Recognition of a 2Fe-2S ferredoxin-type protein by a nanobody

The surface this nanobody covers on its target, a 2Fe-2S ferredoxin-type domain-containing protein, consists mostly of loops and short helices. It mixes exposed backbone and polar side chains with proline and phenylalanine rings.

Target sequence: MIKLVVTDREGQVLSVNARAGISVMENIRELDNSVEAICGGLCACATCHVYIDPDWFPRLQSPAGEEQDLLQSLSGFNGARSRLSCQVEVSAELDGMALTIGPEE

Starting nanobody: QVQLVESGGALVQPGGSLRLSCAASGFTFSTYDTRWYRQAPGKEREWVAGILSFGGSISYEDSVKGRFTISRDDARNTVYLQMNSLKPEDTAVYYCAAIKHLEGGPVKSEEYWGQGTQVTVSS

Here is the predicted structure of the unmutated complex.
């Protein structure tokens, strides 16, 4: 069982039972006060922005150039935490990963 | 001709130090995540340390924190692993890897691996 520790936009901490093999966005989009994911994970908008916990962030692969470009355009961008959750695949190695839902843009 | 070549592996006594090097040719480390892995006899290969290309964040596996230091010299296109306070359980073949997330989805990567360098910690 893979669990994500998600802090929503109101600061509430939730434990999410996550499915491997799909993105973080797909696992969290149904939560209240979560990512909007308007483009459905096509990396064409930044509505799935999350902050990955600093202990976990460097364990992920670096974002591809398209993701980096979108992230750097955000007013809330944090280069040590920001990812687009549609670009992060859940796997057993991410069990226990903490993240915070990013602000609305 | 893309190559990663590790060097610096040796036999050392417990408590000793080694510095491993990984030199890249045919590509530039700066656009890739760089990582060290190790594989001990009879065990699966495990991640040891890494530097992200995005933002330069560095991370370590828990058992090596405080003892190992990863660094990268972009001018020499080389990544290093400084290993201090070595223990017998650090005995392994150490591999460097360069990994780059490809465009268009959450999971596709380009990977290059070195041949490995043997580190043996024994009294």
């Amino acid at each position: 069982m893979i669990k994500l520790v998600v802090t929503d936009r109101e600061g509430q901490v939730l434990s999410v039972n996550a499915r491997a093999g799909i993105s973080v966005m797909e696992n969290i989009r149904e939560l209240d006060n979560s990512v909007e994911a308007i483009c459905g994970g096509l990396c064409a908008c930044a509505t799935c922005h999350v902050y990955i916990d600093p202990d976990w962030f460097p364990r992920l692969q670096s974002p591809a150039g398209e993701e980096q470009d979108l992230l750097q355009s955000l007013s809330g961008f944090n280069g040590a935490r920001s990812r687009l959750s549609c670009q992060v695949e859940v796997s057993a190695e991410l069990d226990g990963m903490a993240l915070t839902i990013g602000p609305e843009e | 001709q893309v190559q990663l070549v590790e060097s610096g592996g040796a036999l050392v006594q417990p408590g000793g130090s080694l510095r491993l090097s990984c030199a890249a040719s045919g590509f530039t480390f700066s656009t890739y995540d760089t990582r060290w892995y190790r594989q001990a006899p009879g065990k699966e290969r495990e991640w040891v340390a890494g530097i992200l290309s995005f933002g330069g964040s560095i991370s370590y596996e828990d058992s090596v924190k405080g003892r190992f230091t990863i660094s990268r010299d972009d001018a020499r296109n080389t990544v290093y692993l400084q290993m201090n306070s070595l223990k017998p359980e650090d005995t392994a073949v150490y591999y460097c890897a360069a990994i780059k997330h490809l465009e268009g989805g959450p999971v596709k990567s380009e990977e290059y691996w070195g041949q490995g360098t043997q580190v043996t910690v024994s009294s």

All structures here, and all judgments of whether a mutation helps, harms or preserves binding, are computed rather than measured. Residues are numbered sequentially, not by an antibody scheme. Each design is made from, and compared with, the best so far, called the parent.

The first design is Leu52→Met + Phe54→Trp, both in CDR2. Leu52 rests on target Phe57 and Pro58, while Phe54 lies among target Phe57, Ser62, Pro63, Gln68 and Phe77. The modelled interface improves, and both mutations are kept. Met52 reaches target Ser62, and Trp54 reaches target Leu71 while retaining a backbone hydrogen bond to Ser62. The larger ring may fill this site better, though either mutation could be responsible.

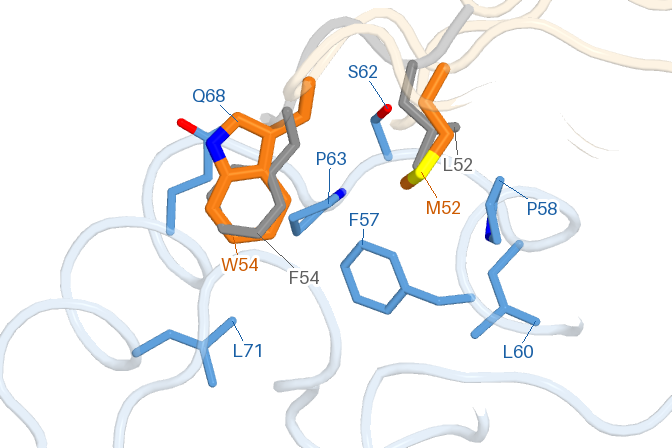
Leu52→Met + Phe54→Trp near target Phe57, Pro58, Ser62 and Leu71, with old side chains gray, new ones orange and target residues blue. Throughout, dashed lines are the polar contacts of just the one model drawn; the description keeps to bonds found in a majority of the models.

Met52→Phe + Ser59→Asn changes two residues that touch target Pro58, with Met52 also meeting target Phe57 and Ser62. Predicted affinity is far lower, and the parent stands. No reliable complex emerges; a rigid ring at 52 may crowd the site, but Asn59 cannot be excluded as the cause.

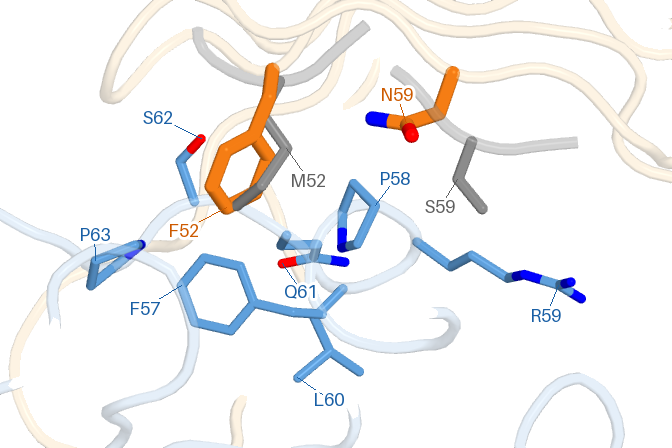
Met52→Phe + Ser59→Asn beside target residues Phe57 through Pro63.

His101→Leu + Val107→Phe alters CDR3, where His101 only grazes target Gln61, Ser62, Ala64 and Gln87, and Val107 touches target Glu89. Predicted affinity is higher, making this the parent. Leu101 settles against target Gln61, and Phe107 spreads across target Ile22, Ser23, Gln87, Val88 and Glu89, although binder Glu103 loses target Ala64. The ring plausibly bridges loops that valine cannot span, but the gain belongs to the pair.

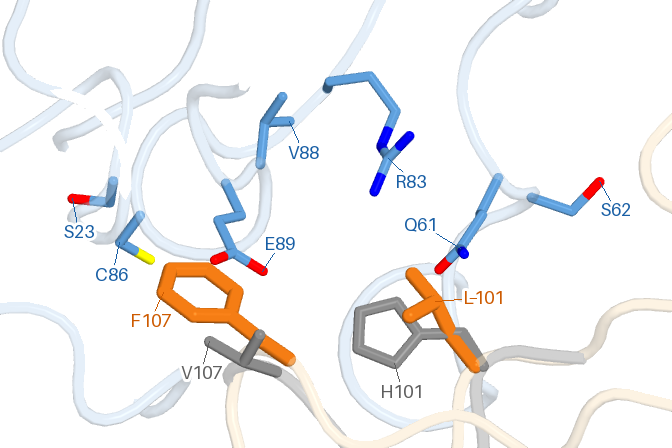
His101→Leu + Val107→Phe with target Ser23, Gln61, Val88 and Glu89.

Asp33→Thr + Trp54→Leu replaces the CDR1 aspartate, which hydrogen-bonds to the backbone and side chain of target Ser62, and the indole lying against target Phe57, Pro63, Gln68 and Phe77. The modelled interface deteriorates sharply, and the design is dropped. With its placement uncertain, lost hydrogen bonding and lost ring surface are both possible causes.

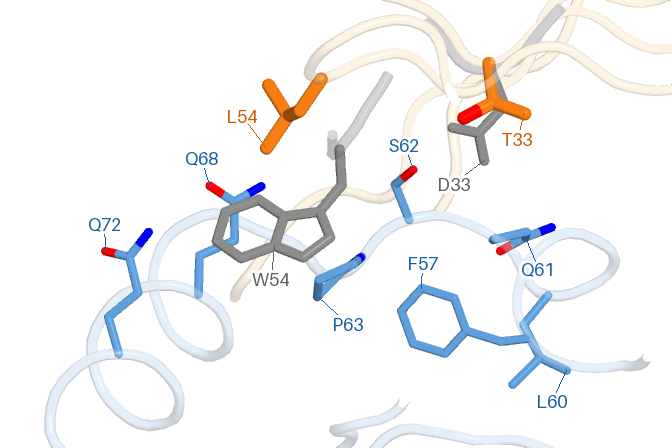
Asp33→Thr + Trp54→Leu laid onto the parent's pose, with target Phe57, Ser62, Pro63 and Gln68.

Asp33→Tyr + Phe107→Gln changes the same partner of target Ser62, along with the ring spanning the target's Ile22 and Val88 loops. Predicted affinity falls far below the parent's, and neither mutation is kept. The binding mode is unresolved. Tyrosine may be too bulky to replace the carboxylate, and glutamine too polar to replace the ring.

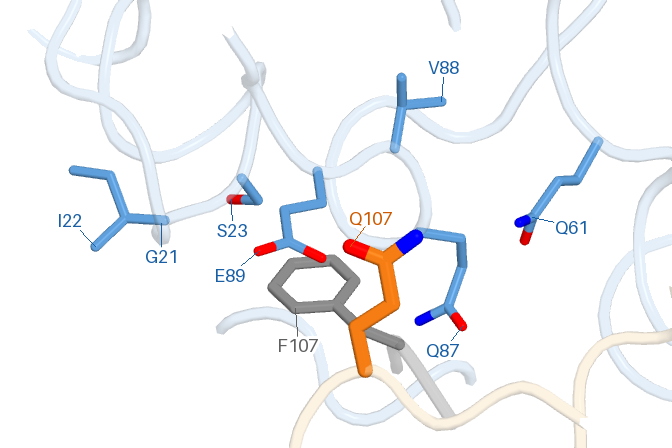
Phe107→Gln laid onto the parent's pose, with target Ile22, Ser23, Gln87, Val88 and Glu89.

In Met52→Leu + Ser57→Leu, the outgoing methionine touches target Phe57, Pro58 and Ser62, and the serine only Pro58. The modelled interface improves, so both mutations carry forward. Leu52 gives up target Ser62, but Leu57 adds target Phe57 and Ala80, and binder Trp54 gains a hydrogen bond to the backbone of target Gly79. Wider nonpolar contact at binder position 57 is a likely, though not isolated, contribution.

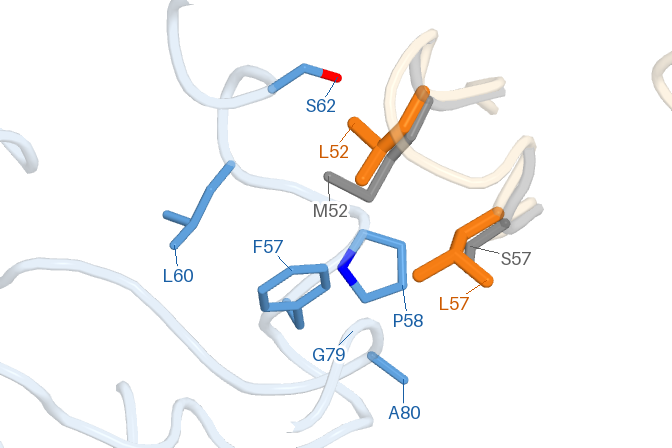
Met52→Leu + Ser57→Leu with target Phe57, Pro58, Gly79 and Ala80.

Glu103→Asp shortens a side chain that lies against target Gly65 and Glu66, close to the latter's like charge. Predicted affinity is higher, and Asp103 stays. It hydrogen-bonds to the backbone of both residues, although the like charges remain close. The shorter chain probably holds its carboxylate better against the free amide groups at the start of this helix.

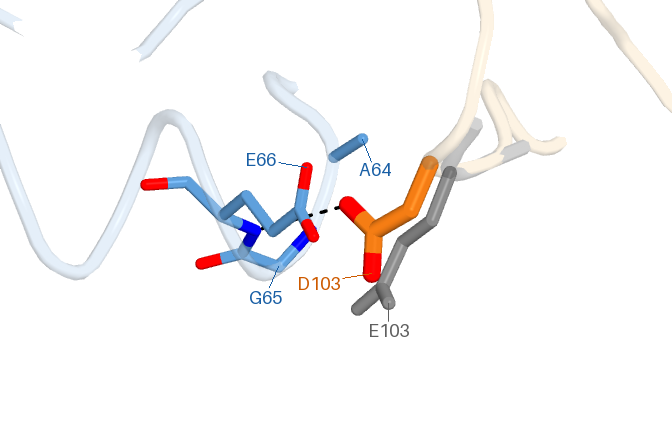
Glu103→Asp with target Ala64, Gly65 and Glu66.

Arg35→Tyr + Ile99→Arg replaces an arginine that brushes target Arg59, Leu60 and Gln61, and an isoleucine seated on that glutamine. Predicted affinity is about the same, and the parent is retained. Both new residues merely skim target Gln61, and binder Leu52 loses target Phe57. These contacts may be dispensable, or opposing effects may cancel.

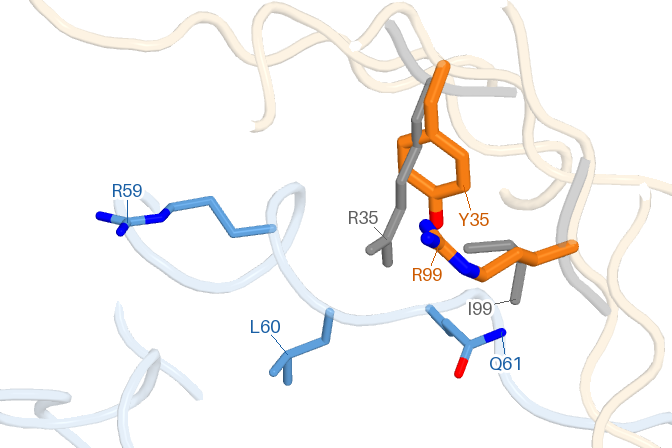
Arg35→Tyr + Ile99→Arg with target Arg59, Leu60 and Gln61.

Leu52→Thr puts a smaller, more polar residue where leucine meets target Phe57 and Pro58. The modelled interface holds steady, and leucine remains. Thr52 keeps only Pro58. Binder Trp54 trades contacts with target Phe57, Ser62 and Gly79 for Leu71 and a hydrogen bond to Gln68, while binder Arg35 bonds to the backbone of target Arg59. These gains seem to offset the losses.

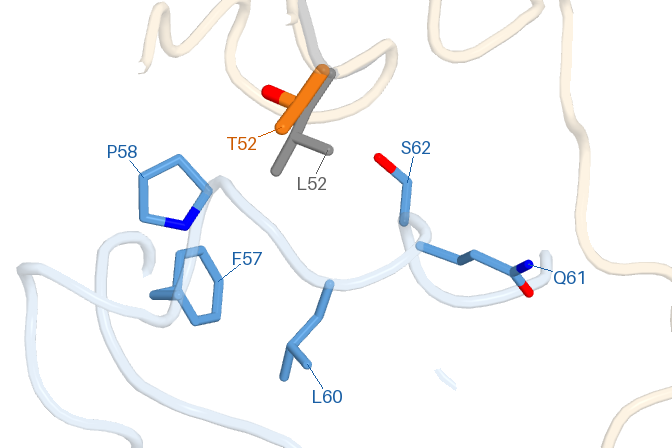
Leu52→Thr with target Phe57, Pro58, Gln61 and Ser62.

Thr34→Met changes a CDR1 residue with no persistent target contact. The modelled interface improves, giving a new parent. Methionine makes no lasting contact either, so the contacts do not explain the gain; better packing within the nanobody is one possibility.

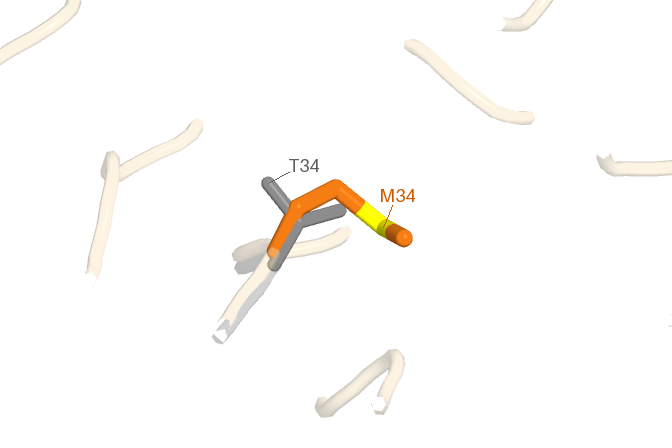
Thr34→Met, with no target residue near enough to draw.

Ile99→Gly removes the side chain resting on target Gln61. Predicted affinity is much lower, and isoleucine is kept. The model finds no dependable arrangement. Since arginine is tolerated here, alongside Tyr35, with little target contact, glycine may chiefly loosen the base of CDR3.

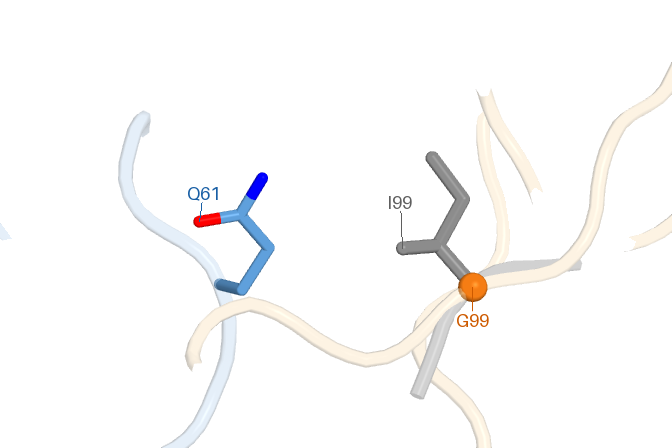
Ile99→Gly laid onto the parent's pose, with target Gln61.

Leu57→Ala + Leu101→Trp exchanges one leucine touching target Phe57, Pro58 and Ala80 and another touching target Gln61 and Ala64. A large deterioration of the modelled interface leaves the parent in place. Ala57 retains only target Pro58, and Trp101 only target Gln61. Alanine is probably too short and tryptophan may fit awkwardly, but their effects cannot be separated.

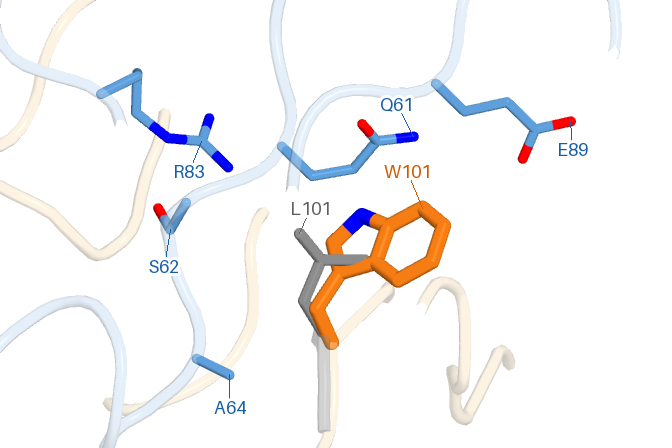
Leu101→Trp with target Gln61, Ser62, Ala64 and Arg83.

Trp54→Ser removes the indole that contacts target Phe57, Ser62, Pro63, Gln68, Gln72 and Phe77 and hydrogen-bonds to the Gly79 backbone. Predicted affinity drops steeply, so tryptophan stays. Serine preserves only the backbone bond to target Ser62; binder Ser53 loses its own backbone bond there, and Leu57 loses target Ala80. The indole appears both to fill its site and to steady its neighbours.

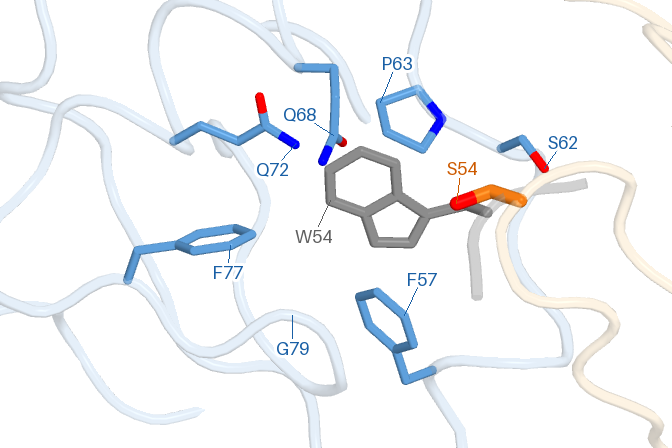
Trp54→Ser with target Phe57, Ser62, Pro63, Gln68, Phe77 and Gly79.

Arg35→His alters a residue in only glancing contact with target Arg59, Leu60 and Gln61. The modelled interface deteriorates greatly, and the mutation is discarded. No trustworthy complex is obtained, and such faint contacts do not account for the loss, particularly as tyrosine is tolerated here alongside Arg99.

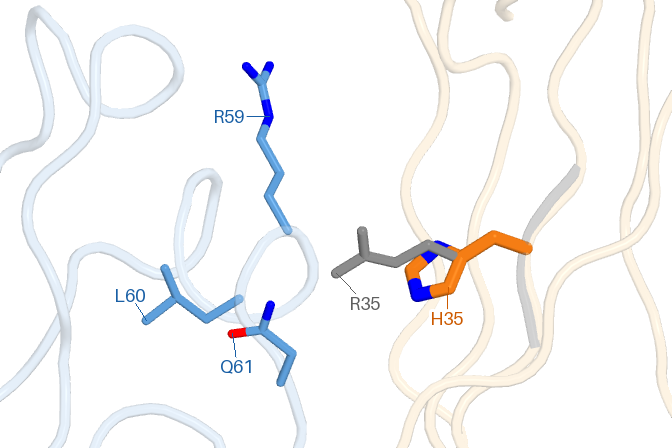
Arg35→His laid onto the parent's pose, with target Arg59, Leu60 and Gln61.

Phe107→Arg puts a charged chain in place of the ring covering target Ile22, Ser23, Gln87, Val88 and Glu89. The result is far lower predicted affinity, and the parent stands. Arginine finds no stable partner, even in target Glu89. The nanobody shifts, parting Leu57 from target Pro58 and Leu101 from target Ala64, which suggests that the ring anchors its orientation.

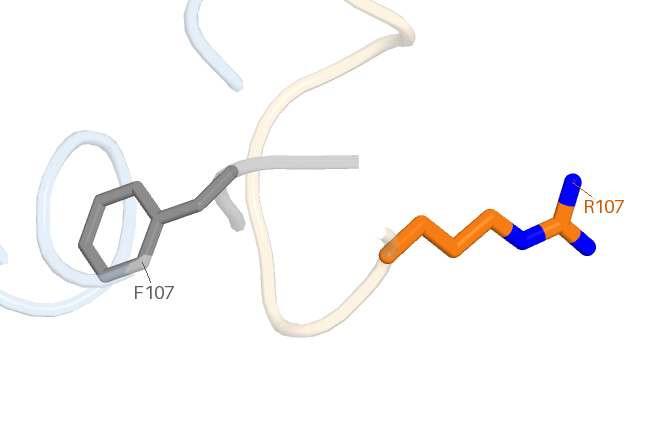
Phe107→Arg, with the parent laid onto the new pose and no target residue near enough to draw.

Leu101→Lys introduces a charge where leucine touches target Gln61 and Ala64. Predicted affinity is essentially unchanged, and leucine is retained. Lysine keeps both contacts and hydrogen-bonds to the backbone of target Gln87, but approaches target Arg83, whose like charge may cancel the benefit.

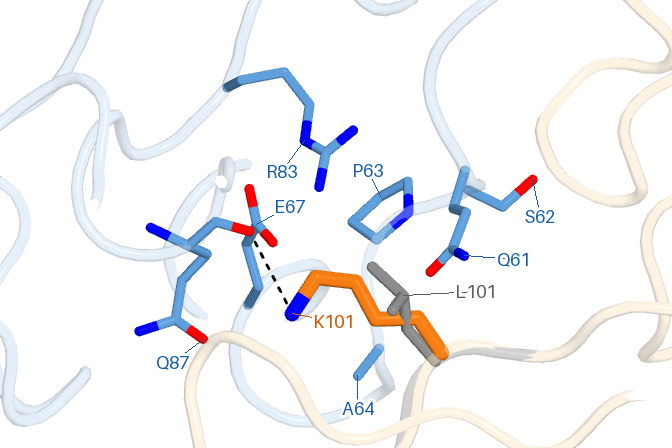
Leu101→Lys with target Gln61, Ala64, Arg83 and Gln87.

The best design carries Thr34→Met + Phe54→Trp + Ser57→Leu + His101→Leu + Glu103→Asp + Val107→Phe. Its interface is confidently modelled, and its predicted affinity is far higher than that of the starting nanobody.

Final sequence: QVQLVESGGALVQPGGSLRLSCAASGFTFSTYDMRWYRQAPGKEREWVAGILSWGGLISYEDSVKGRFTISRDDARNTVYLQMNSLKPEDTAVYYCAAIKLLDGGPFKSEEYWGQGTQVTVSS

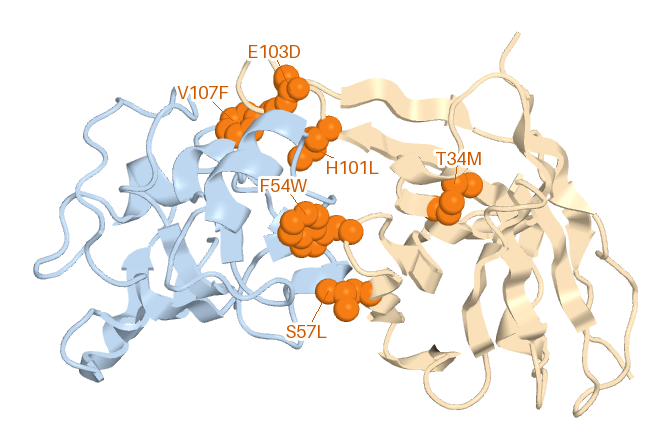
The final complex, with the target pale blue, the nanobody pale orange and side chains that differ from the start as orange spheres.

Against this target, the predictions favor two aromatic anchors on the binder: tryptophan at 54, among target Phe57, Pro63 and Phe77, and phenylalanine at 107, across the target's Ile22 and Val88 loops. The favored polar contacts run from binder Asp33 and Ser53 to target Ser62, and from a short carboxylate at 103 to the backbone of target Gly65 and Glu66. Binder Leu57 and Ile99 supply supporting nonpolar contact, while Met34 seems to help indirectly. There is more latitude at binder positions 52, where threonine matches leucine, and 101, where lysine does.

The predictions disfavor binder Ser54, Arg107, Gly99 and His35. Replacing Asp33, shrinking Leu57, or placing aromatic rings at 52 or 101 also warrants caution, although those changes appear only alongside other mutations.